**Computed sequence changes in a 77-residue minibinder against a fungal NR2C2AP-related protein**

The target was a protein from the mushroom family Physalacriaceae, annotated as related to nuclear receptor 2C2-associated protein; the chain used may be one domain of it: MPLAGPETCWTSQQGLPQFVQLAFPATTSPQTLSITFQGGFVGTECHLQVPDEAGKWTTAQTVYPEDVNRAQEFELDPAKFHEISALKIVMVASSDFFGRITIYNIELR

The site combined several target strands (Q18 to A23, P51, W57, A86 and I103 to R109) with nearby loops (P2, L3, G5, E7 to W10, Q13, P17, F24, P25, T28 and S85). It was largely apolar, with aromatic residues at W10, F19, F24 and W57, and carried charge at E7, E107 and R109.

The binder was a small protein of strands followed by helices. Its starting sequence was: GYFFAIMGNENNLIIIRGEIDKDGVYKFKISKEAQEVYEKYPDKLQKAWEKYAKKGDFKKFAKEVQKIFEKYEKEKQ

Modelled complex:
Amino acid sequence: MPLAGPETCWTSQQGLPQFVQLAFPATTSPQTLSITFQGGFVGTECHLQVPDEAGKWTTAQTVYPEDVNRAQEFELDPAKFHEISALKIVMVASSDFFGRITIYNIELR
Amino acid sequence: GYFFAIMGNENNLIIIRGEIDKDGVYKFKISKEAQEVYEKYPDKLQKAWEKYAKKGDFKKFAKEVQKIFEKYEKEKQ
């Protein structure tokens, strides 16, 4: 059971969209994204964006996390997530009325 | 190895260092210690984002932020 607390999570300001942008020191080809939210503060529609050749963020995949506390895994399209230098998770919807999002953990495999 | 997460929006960012484990898994957890670097160097981190990450230069962003984290680690002990 995950424990909620400010020392163990990130809570966004209210309002949408909010993002998490991962910057890699070298390119990587991830296969699975795992996110753990706080139930009631879940990013329920996430646009997974990667830079194109011009450096513009382009949505490679969209995922719809459930409003639960447990870690949720999403398989990534290998054709879209090959040798990427960055990943931007744009959260455009929230289960919270004020558009807040709380994240405990992110893993990329 | 290390990578960096930028969380929030353009006007209110937090930057956290994540680790790449022996199996190649990119992991980070948000903690009090992870936030201490941002609290100590908020202007440096914001400027690094504006100069590099906002403009798509993620390799230079990662290198610059790693220097800031190394400075914090040296000053702590």

Structures and binding outcomes alike came from a structure prediction model; nothing was measured in the laboratory. For the starting design, the model gave no arrangement on the target that could be trusted. Each step below altered the incumbent, meaning the best design so far, and a change was carried forward only if the predicted binding improved.

Step 1. The changes were K to R at position 27 and F to L at position 28, neighbors on the binder's third strand. Judged against the incumbent, the double variant's predicted hold on the target was far firmer, and it became the new incumbent. No reliable earlier contacts existed for comparison. In the new model, binder R27 formed a salt bridge with target E107, while L28 packed against target I106 and paired with it backbone to backbone. Opposite charges and matched apolar surfaces suit these two target residues, but the pair was not separated, so neither change can be credited alone.

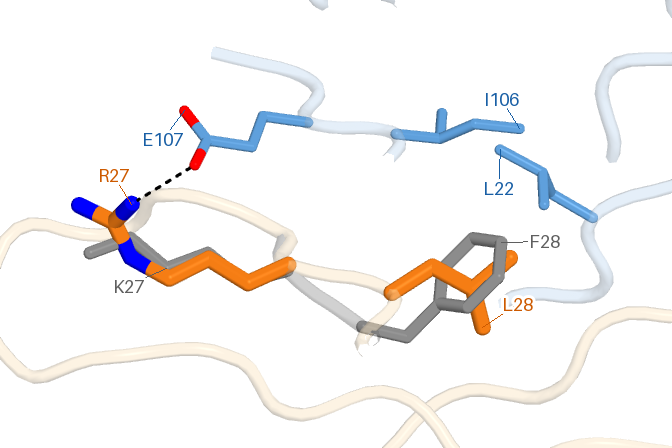
Close-up of K27R and F28L, with the old side chains in gray, the new ones in orange and target residues L22, I106 and E107 in blue. Each close-up shows one of several predicted models, with close polar atoms joined by dashes; the text follows the consensus of the predictions, so the two can differ.

Step 2. The change was Y to H at position 26, also on strand 3. The mutant was predicted to bind the target less avidly than the incumbent, which was retained. Binder Y26 had packed against target F24, T28 and L108, with a hydrogen bond to T28. H26 kept the backbone pairing with L108 and the packing on F24 and T28, but lost the hydrogen bond and the contact with the L108 side chain. The smaller, more polar ring probably filled this mostly apolar pocket less well.

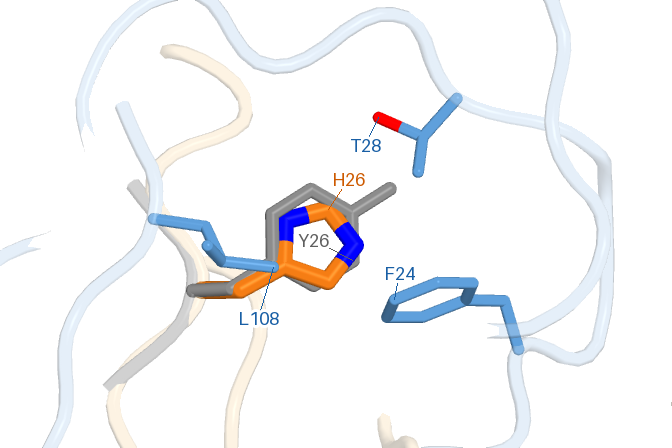
Close-up of Y26H, with target residues F24, T28 and L108.

Step 3. The change was N to D at position 9, in the loop after strand 1. With it introduced, the predicted verdict for binding was no change, so the incumbent stood. Binder N9 had made only marginal contact with target P17, Q18 and F19. D9 packed on Q18 and hydrogen-bonded to it. One added polar contact at the edge of the site was perhaps too small a gain to register.

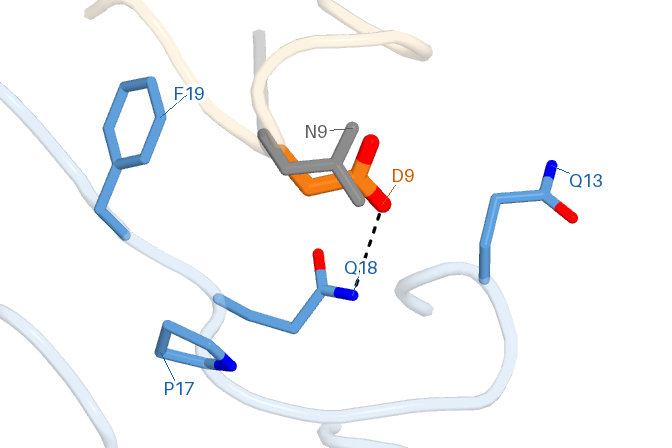
Close-up of N9D, with target residues Q13, P17, Q18 and F19.

Step 4. The change was S to T at position 31, in the loop following strand 3. The predicted affinity of the variant, set against the incumbent, came out ahead, and T31 was carried forward. The contacts do not explain this. The backbone of binder S31 had hydrogen-bonded to target T8, whereas T31 only grazed E7 and T8, and binder L13 lost its packing on F19.

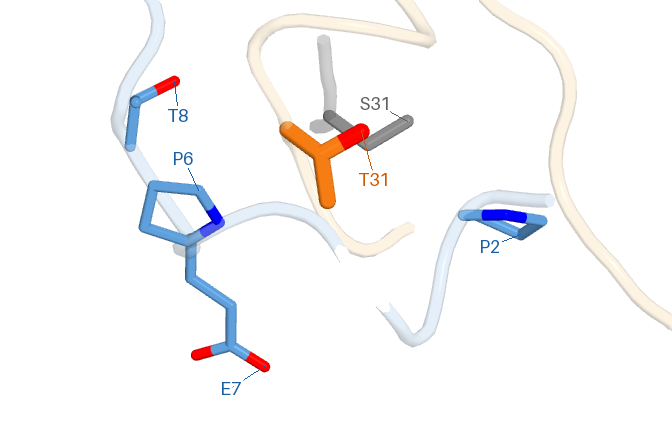
Close-up of S31T, with target residues P2, P6, E7 and T8.

Step 5. The changes were M to F at position 7, on strand 1, and T back to S at position 31. M7F with T31S vs. the incumbent: predicted weaker, and not adopted. Binder F7 still packed on target W10 and V20, as M7 had, and S31 touched only T8, lightly. Around them, I6 lost F19, N12 lost Q13 and I14 lost W10, although W49 gained Q21. The stiffer aromatic ring at position 7 may have fitted less easily than methionine, but the return to serine could equally have contributed.

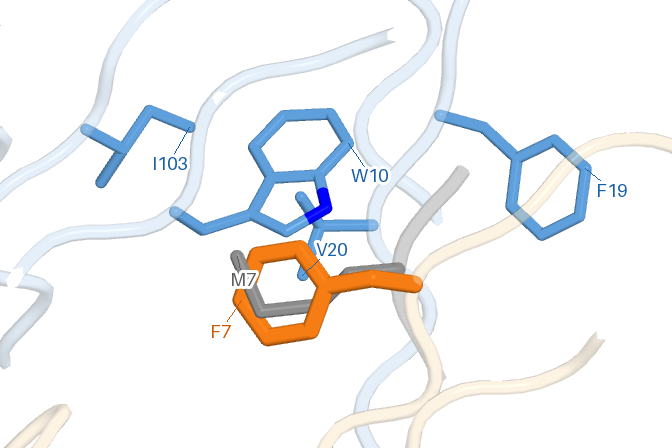
Close-up of M7F, with target residues W10, F19, V20 and I103.

Step 6. The changes were I to F at position 6, on strand 1, and G to I at position 8, just beyond it. Judged against the incumbent, this variant's predicted hold on the target was far looser, and the incumbent remained. Binder F6 kept its backbone pairing with target Q21 but no longer packed on F19. I8 packed on F19 where G8 had paired with it backbone to backbone. N12 and I14 also lost their contacts with Q13 and W10. The likeliest reason is that two bulkier side chains crowded a closely paired strand edge, though their shares are unknown.

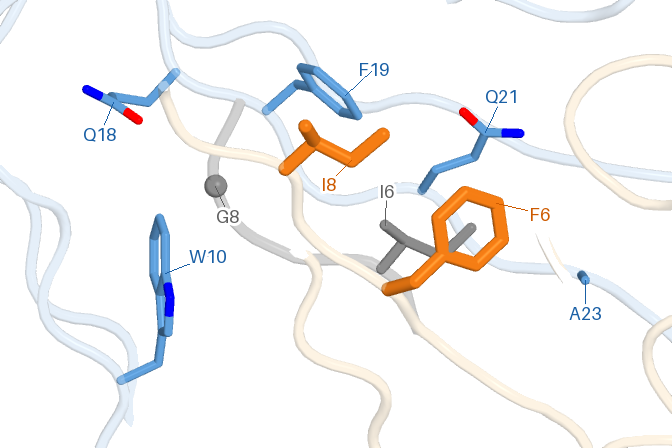
Close-up of I6F and G8I, with target residues W10, Q18, F19, Q21 and A23.

Step 7. The change was M to L at position 7. The mutant was predicted to bind the target just as the incumbent did, and was not carried forward. Binder L7 packed on target W10 and V20 exactly as M7 had. Both side chains are flexible and apolar, which probably suits this patch equally.

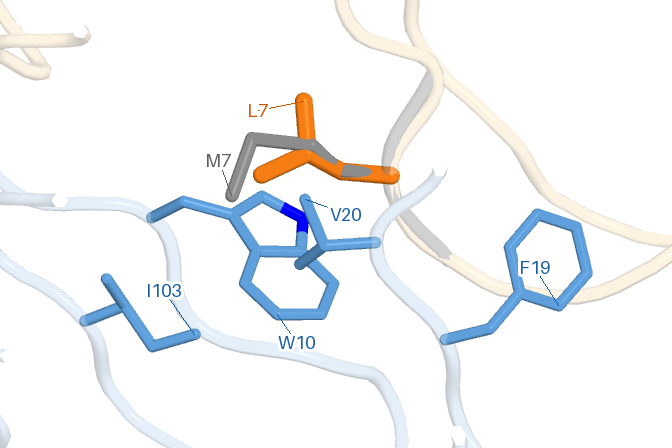
Close-up of M7L, with target residues W10, F19, V20 and I103.

Step 8. The changes were A to Y at position 5, on strand 1, and E to D at position 10, in the following loop. With both introduced, the predicted verdict for binding was severe impairment, and the incumbent was kept. Binder A5 had skimmed target V20, Q21 and L22; Y5 packed on L22. Position 10 stayed at the fringe of F19. Elsewhere, F3 lost F24, I14 lost W10 and Y26 lost its hydrogen bond to T28, despite new contacts from L13, L28 and W49. A large ring in place of a tiny side chain may have disturbed its neighbors, but the changes were not tested apart.

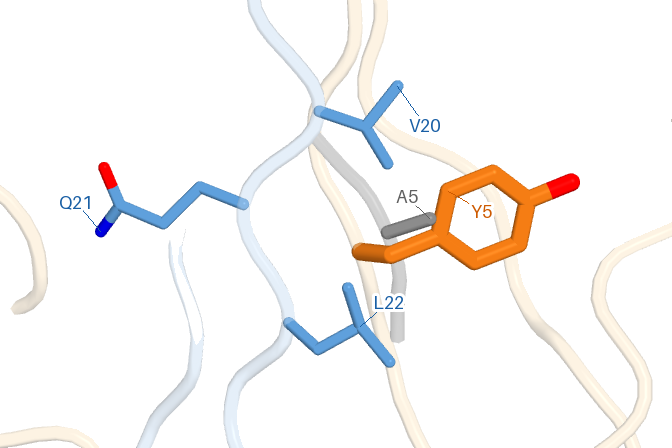
Close-up of A5Y, with target residues V20, Q21 and L22.

Step 9. The changes were Y to V at position 26 and Q to S at position 35, the latter on the first helix. The predicted affinity of the variant, set against the incumbent, came out far behind, and neither change was kept. Binder V26 retained the backbone pairing with target L108 and packed on F24 and L108, but lost T28 altogether, including the hydrogen bond. S35 gave up the slight contact Q35 had made with T8 and C9. Valine has neither the ring nor the hydroxyl of tyrosine, a plausible main cause given the result with histidine, though S35 may have added to it.

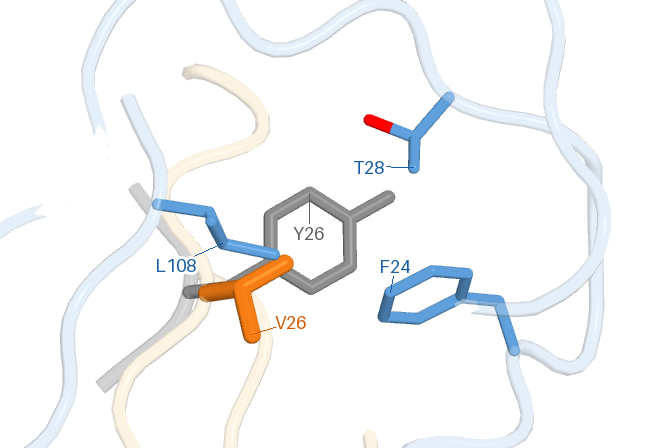
Close-up of Y26V, with target residues F24, T28 and L108.

Step 10. The changes were M to L at position 7 and I to F at position 14, on strand 2. M7L with I14F vs. the incumbent: predicted weaker, so the incumbent stayed. Both new binder side chains kept the old partners, target W10 and V20 for L7 and W10 for F14, while F58 lost its packing on S85. Since M7L alone had made no difference, suspicion falls on the bulkier F14, although its direct contact looked intact.

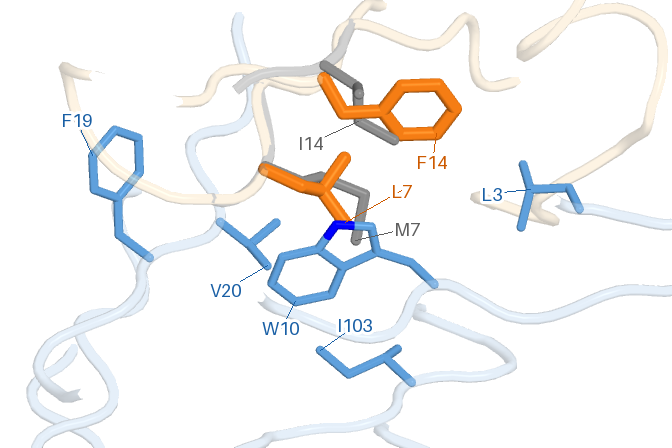
Close-up of M7L and I14F, with target residues L3, W10, F19, V20 and I103.

Step 11. The changes were N to D at position 9 and A to V at position 62, on the third helix. Judged against the incumbent, the double variant's predicted hold on the target was firmer, and both changes were carried forward. Binder D9 again packed on and hydrogen-bonded to target Q18. A62 had packed on P25 alone; V62 reached A23, F24 and P25, while F3 lost L22. The larger apolar side chain suits that greasy patch, but this step by itself could not divide the credit.

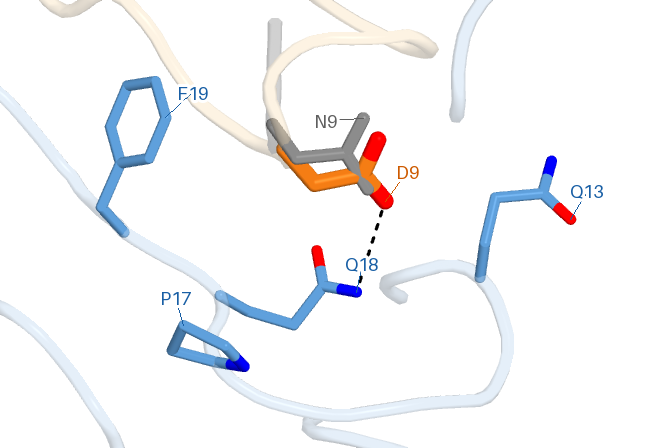
Close-up of N9D, with target residues Q13, P17, Q18 and F19.

Step 12. The change was V back to A at position 62, with D9 left in place. The mutant was predicted to bind the target far less avidly than the incumbent, and V62 was retained. Binder A62 had no lasting target contact, so the packing on A23, F24 and P25 disappeared, and F3's regained contact with L22 did not make up for it. This isolated V62 as important in the D9 background, most likely through its apolar bulk.

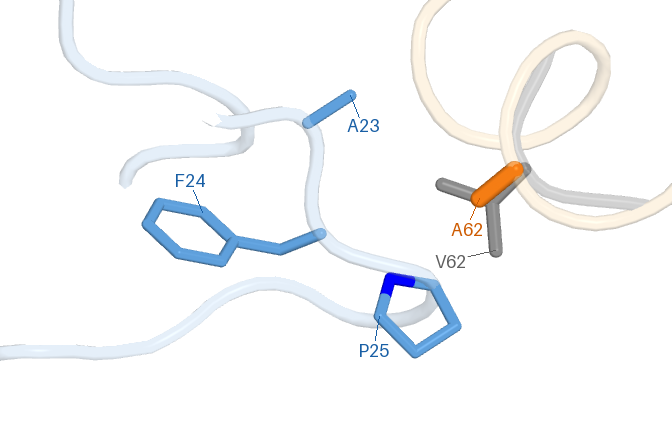
Close-up of V62A, with target residues A23, F24 and P25.

Step 13. The changes were Q to N at position 35, on helix 1, and F to H at position 61, on helix 3. With both introduced, the predicted verdict for binding was severe impairment, and the incumbent stood. Binder N35 only brushed target P2 and L3, where Q35 had held no steady contact. H61 lost the packing of F61 on A23. F3 also lost F24, Y26 its hydrogen bond to T28, and I30 its contact with Y104. Exchanging an apolar ring for a more polar one is the likelier cause, but N35 was not ruled out.

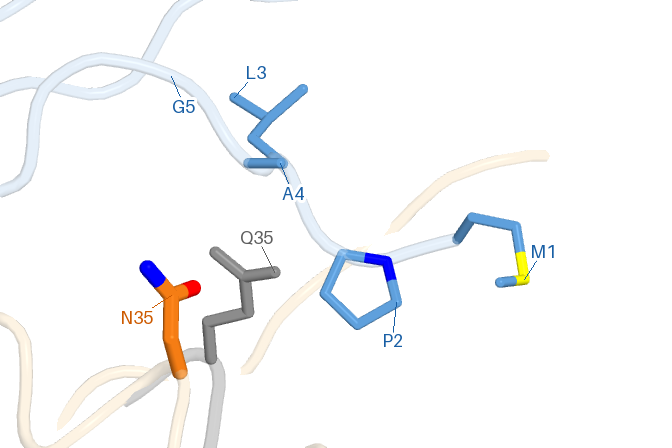
Close-up of Q35N, with target residues M1, P2, L3, A4 and G5.

Step 14. The change was D to G at position 23, in the turn before strand 3. The predicted affinity of the variant, set against the incumbent, came out even, and it was not adopted. Neither residue held a steady contact with the target, which fits the neutral result; binder I30's lost packing on target T8 evidently mattered little.

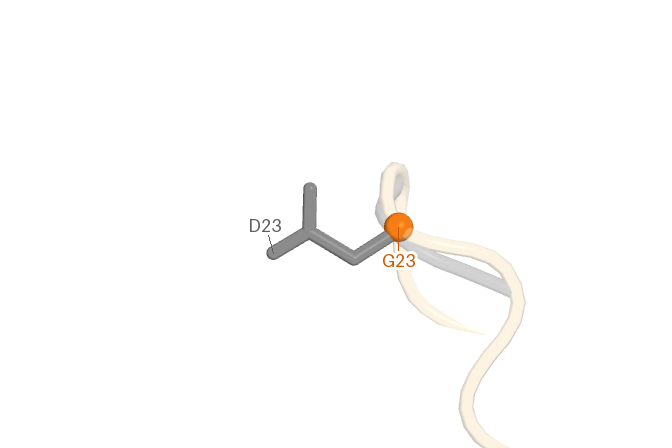
Close-up of D23G, where no target residue lies close enough to be drawn.

Step 15. The changes were L to S at position 13, on strand 2, and L to F at position 28, on strand 3. L13S with L28F vs. the incumbent: predicted weaker, and not carried forward. Neither version of position 13 touched the target steadily. Binder F28 still packed on target I106 but lost the backbone pairing that L28 had made, and I30 lost Y104. The larger ring may have shifted the strand, though S13 could have contributed by removing an apolar side chain.

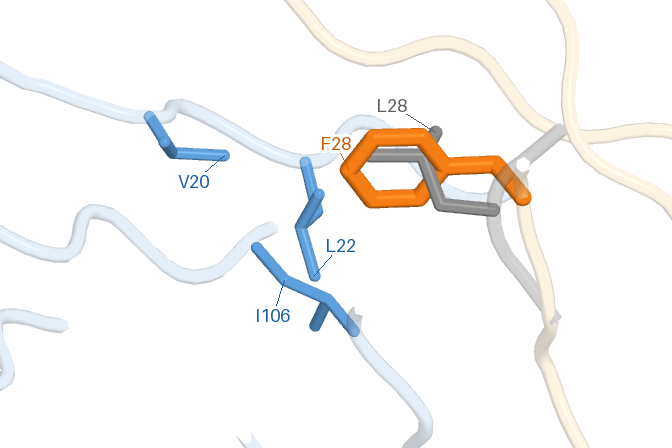
Close-up of L28F, with target residues V20, L22 and I106.

Step 16. The change was Q to Y at position 35. Judged against the incumbent, the variant's predicted hold on the target was firmer, and Y35 was carried forward. Where binder Q35 had made no steady contact, Y35 packed on target P2 and T8, and its side chain hydrogen-bonded to the backbone of C9. An aromatic ring with a polar end probably suits this mixed loop surface.

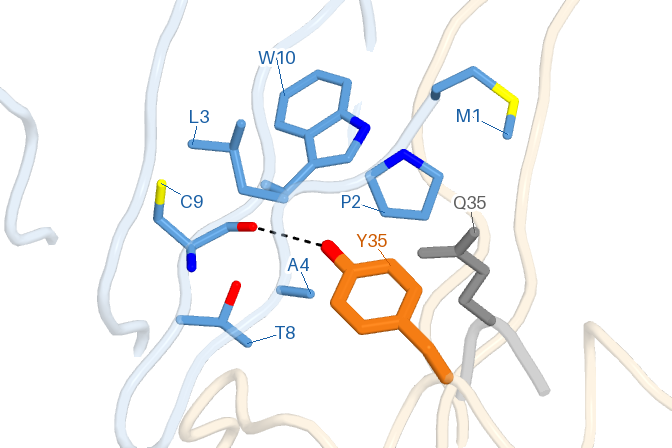
Close-up of Q35Y, with target residues M1, P2, L3, A4, T8, C9 and W10.

Step 17. The changes were M to L at position 7 and V to T at position 25, at the start of strand 3. The mutant was predicted to bind the target just as the incumbent did, so the incumbent stayed. Binder L7 kept target W10 and V20, and T25 kept its packing on R109. The side chains are similar in size to those they replaced, which may be why little changed.

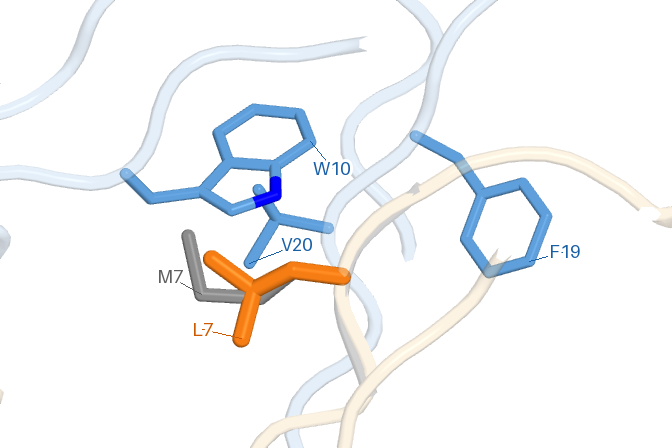
Close-up of M7L, with target residues W10, F19 and V20.

Step 18. The change was F to Y at position 4, on strand 1. With it introduced, the predicted verdict for binding was no change, and F4 was retained. Position 4 met the target through backbone pairing with A23, which Y4 preserved; a contact that does not depend on the side chain would be expected to tolerate the swap.

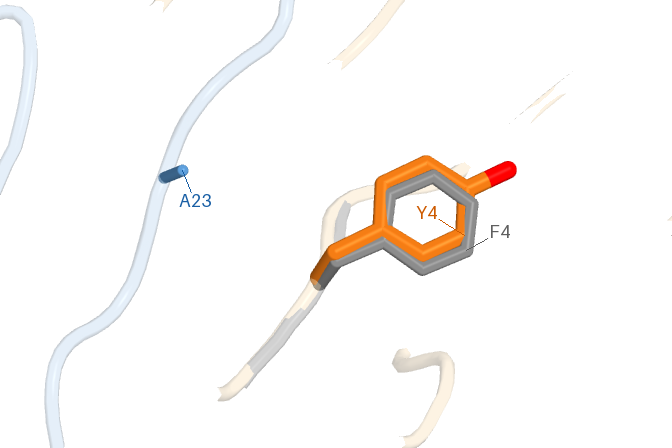
Close-up of F4Y, with target residue A23.

Step 19. The changes were F to Y at position 4 and K to R at position 29, on strand 3. The predicted affinity of the variant, set against the incumbent, came out even, and neither change was kept. Binder Y4 again held its pairing with target A23. R29 lost the salt bridge K29 had made with E7, and F58 lost A23 and S85, while F3 gained L22 and T31 gained P6 and E7. These gains and losses may have offset one another.

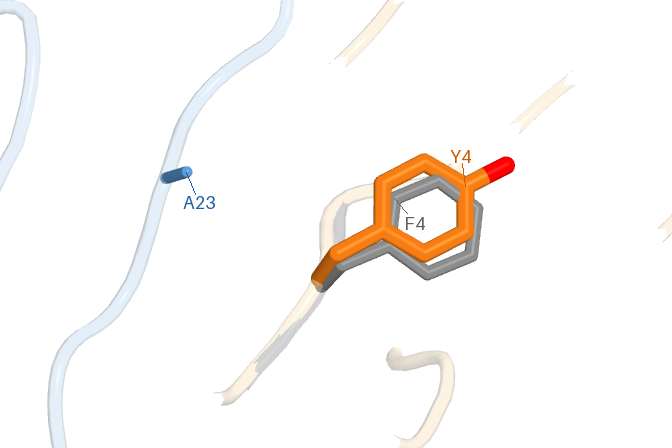
Close-up of F4Y, with target residue A23.

The best design overall was therefore the incumbent from step 16, predicted to bind far better than the start. It carried D9, R27, L28, T31, Y35 and V62: GYFFAIMGDENNLIIIRGEIDKDGVYRLKITKEAYEVYEKYPDKLQKAWEKYAKKGDFKKFVKEVQKIFEKYEKEKQ

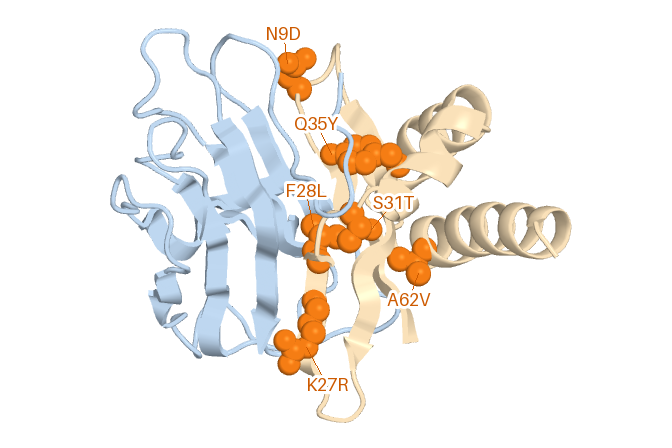
The whole final complex, with the target in pale blue, the binder in pale orange and the side chains that differ from the start as orange spheres.

Taken together, the predictions favored a binder that meets the target's strands with its own paired strands and covers the neighboring apolar patch with a helix. On binder strand 3, tyrosine was favored at position 26, where it packs on target F24, T28 and L108 and hydrogen-bonds to T28; histidine was worse, and valine, tested alongside another change, much worse. Leucine was favored at 28 against I106, and arginine at 27 can pair with E107, though its own contribution was never isolated and it sits close to the like-charged R109.

On helix 3, position 62 called for an apolar side chain larger than alanine to cover A23, F24 and P25. Position 61 appeared to need an apolar ring, with the doubt that histidine was tried only in company. On helix 1, tyrosine at 35 was favored over glutamine for reaching P2, T8 and C9.

On strand 1, methionine and leucine served equally at position 7 against W10 and V20. Added bulk at positions 5, 6 and 8 is best avoided, as is phenylalanine at 14, although each came with another change. Positions 4, 23 and 25 tolerated the swaps tried, and the salt bridge from K29 to E7 appeared dispensable. Threonine at 31 was favored over serine for reasons the contacts do not show.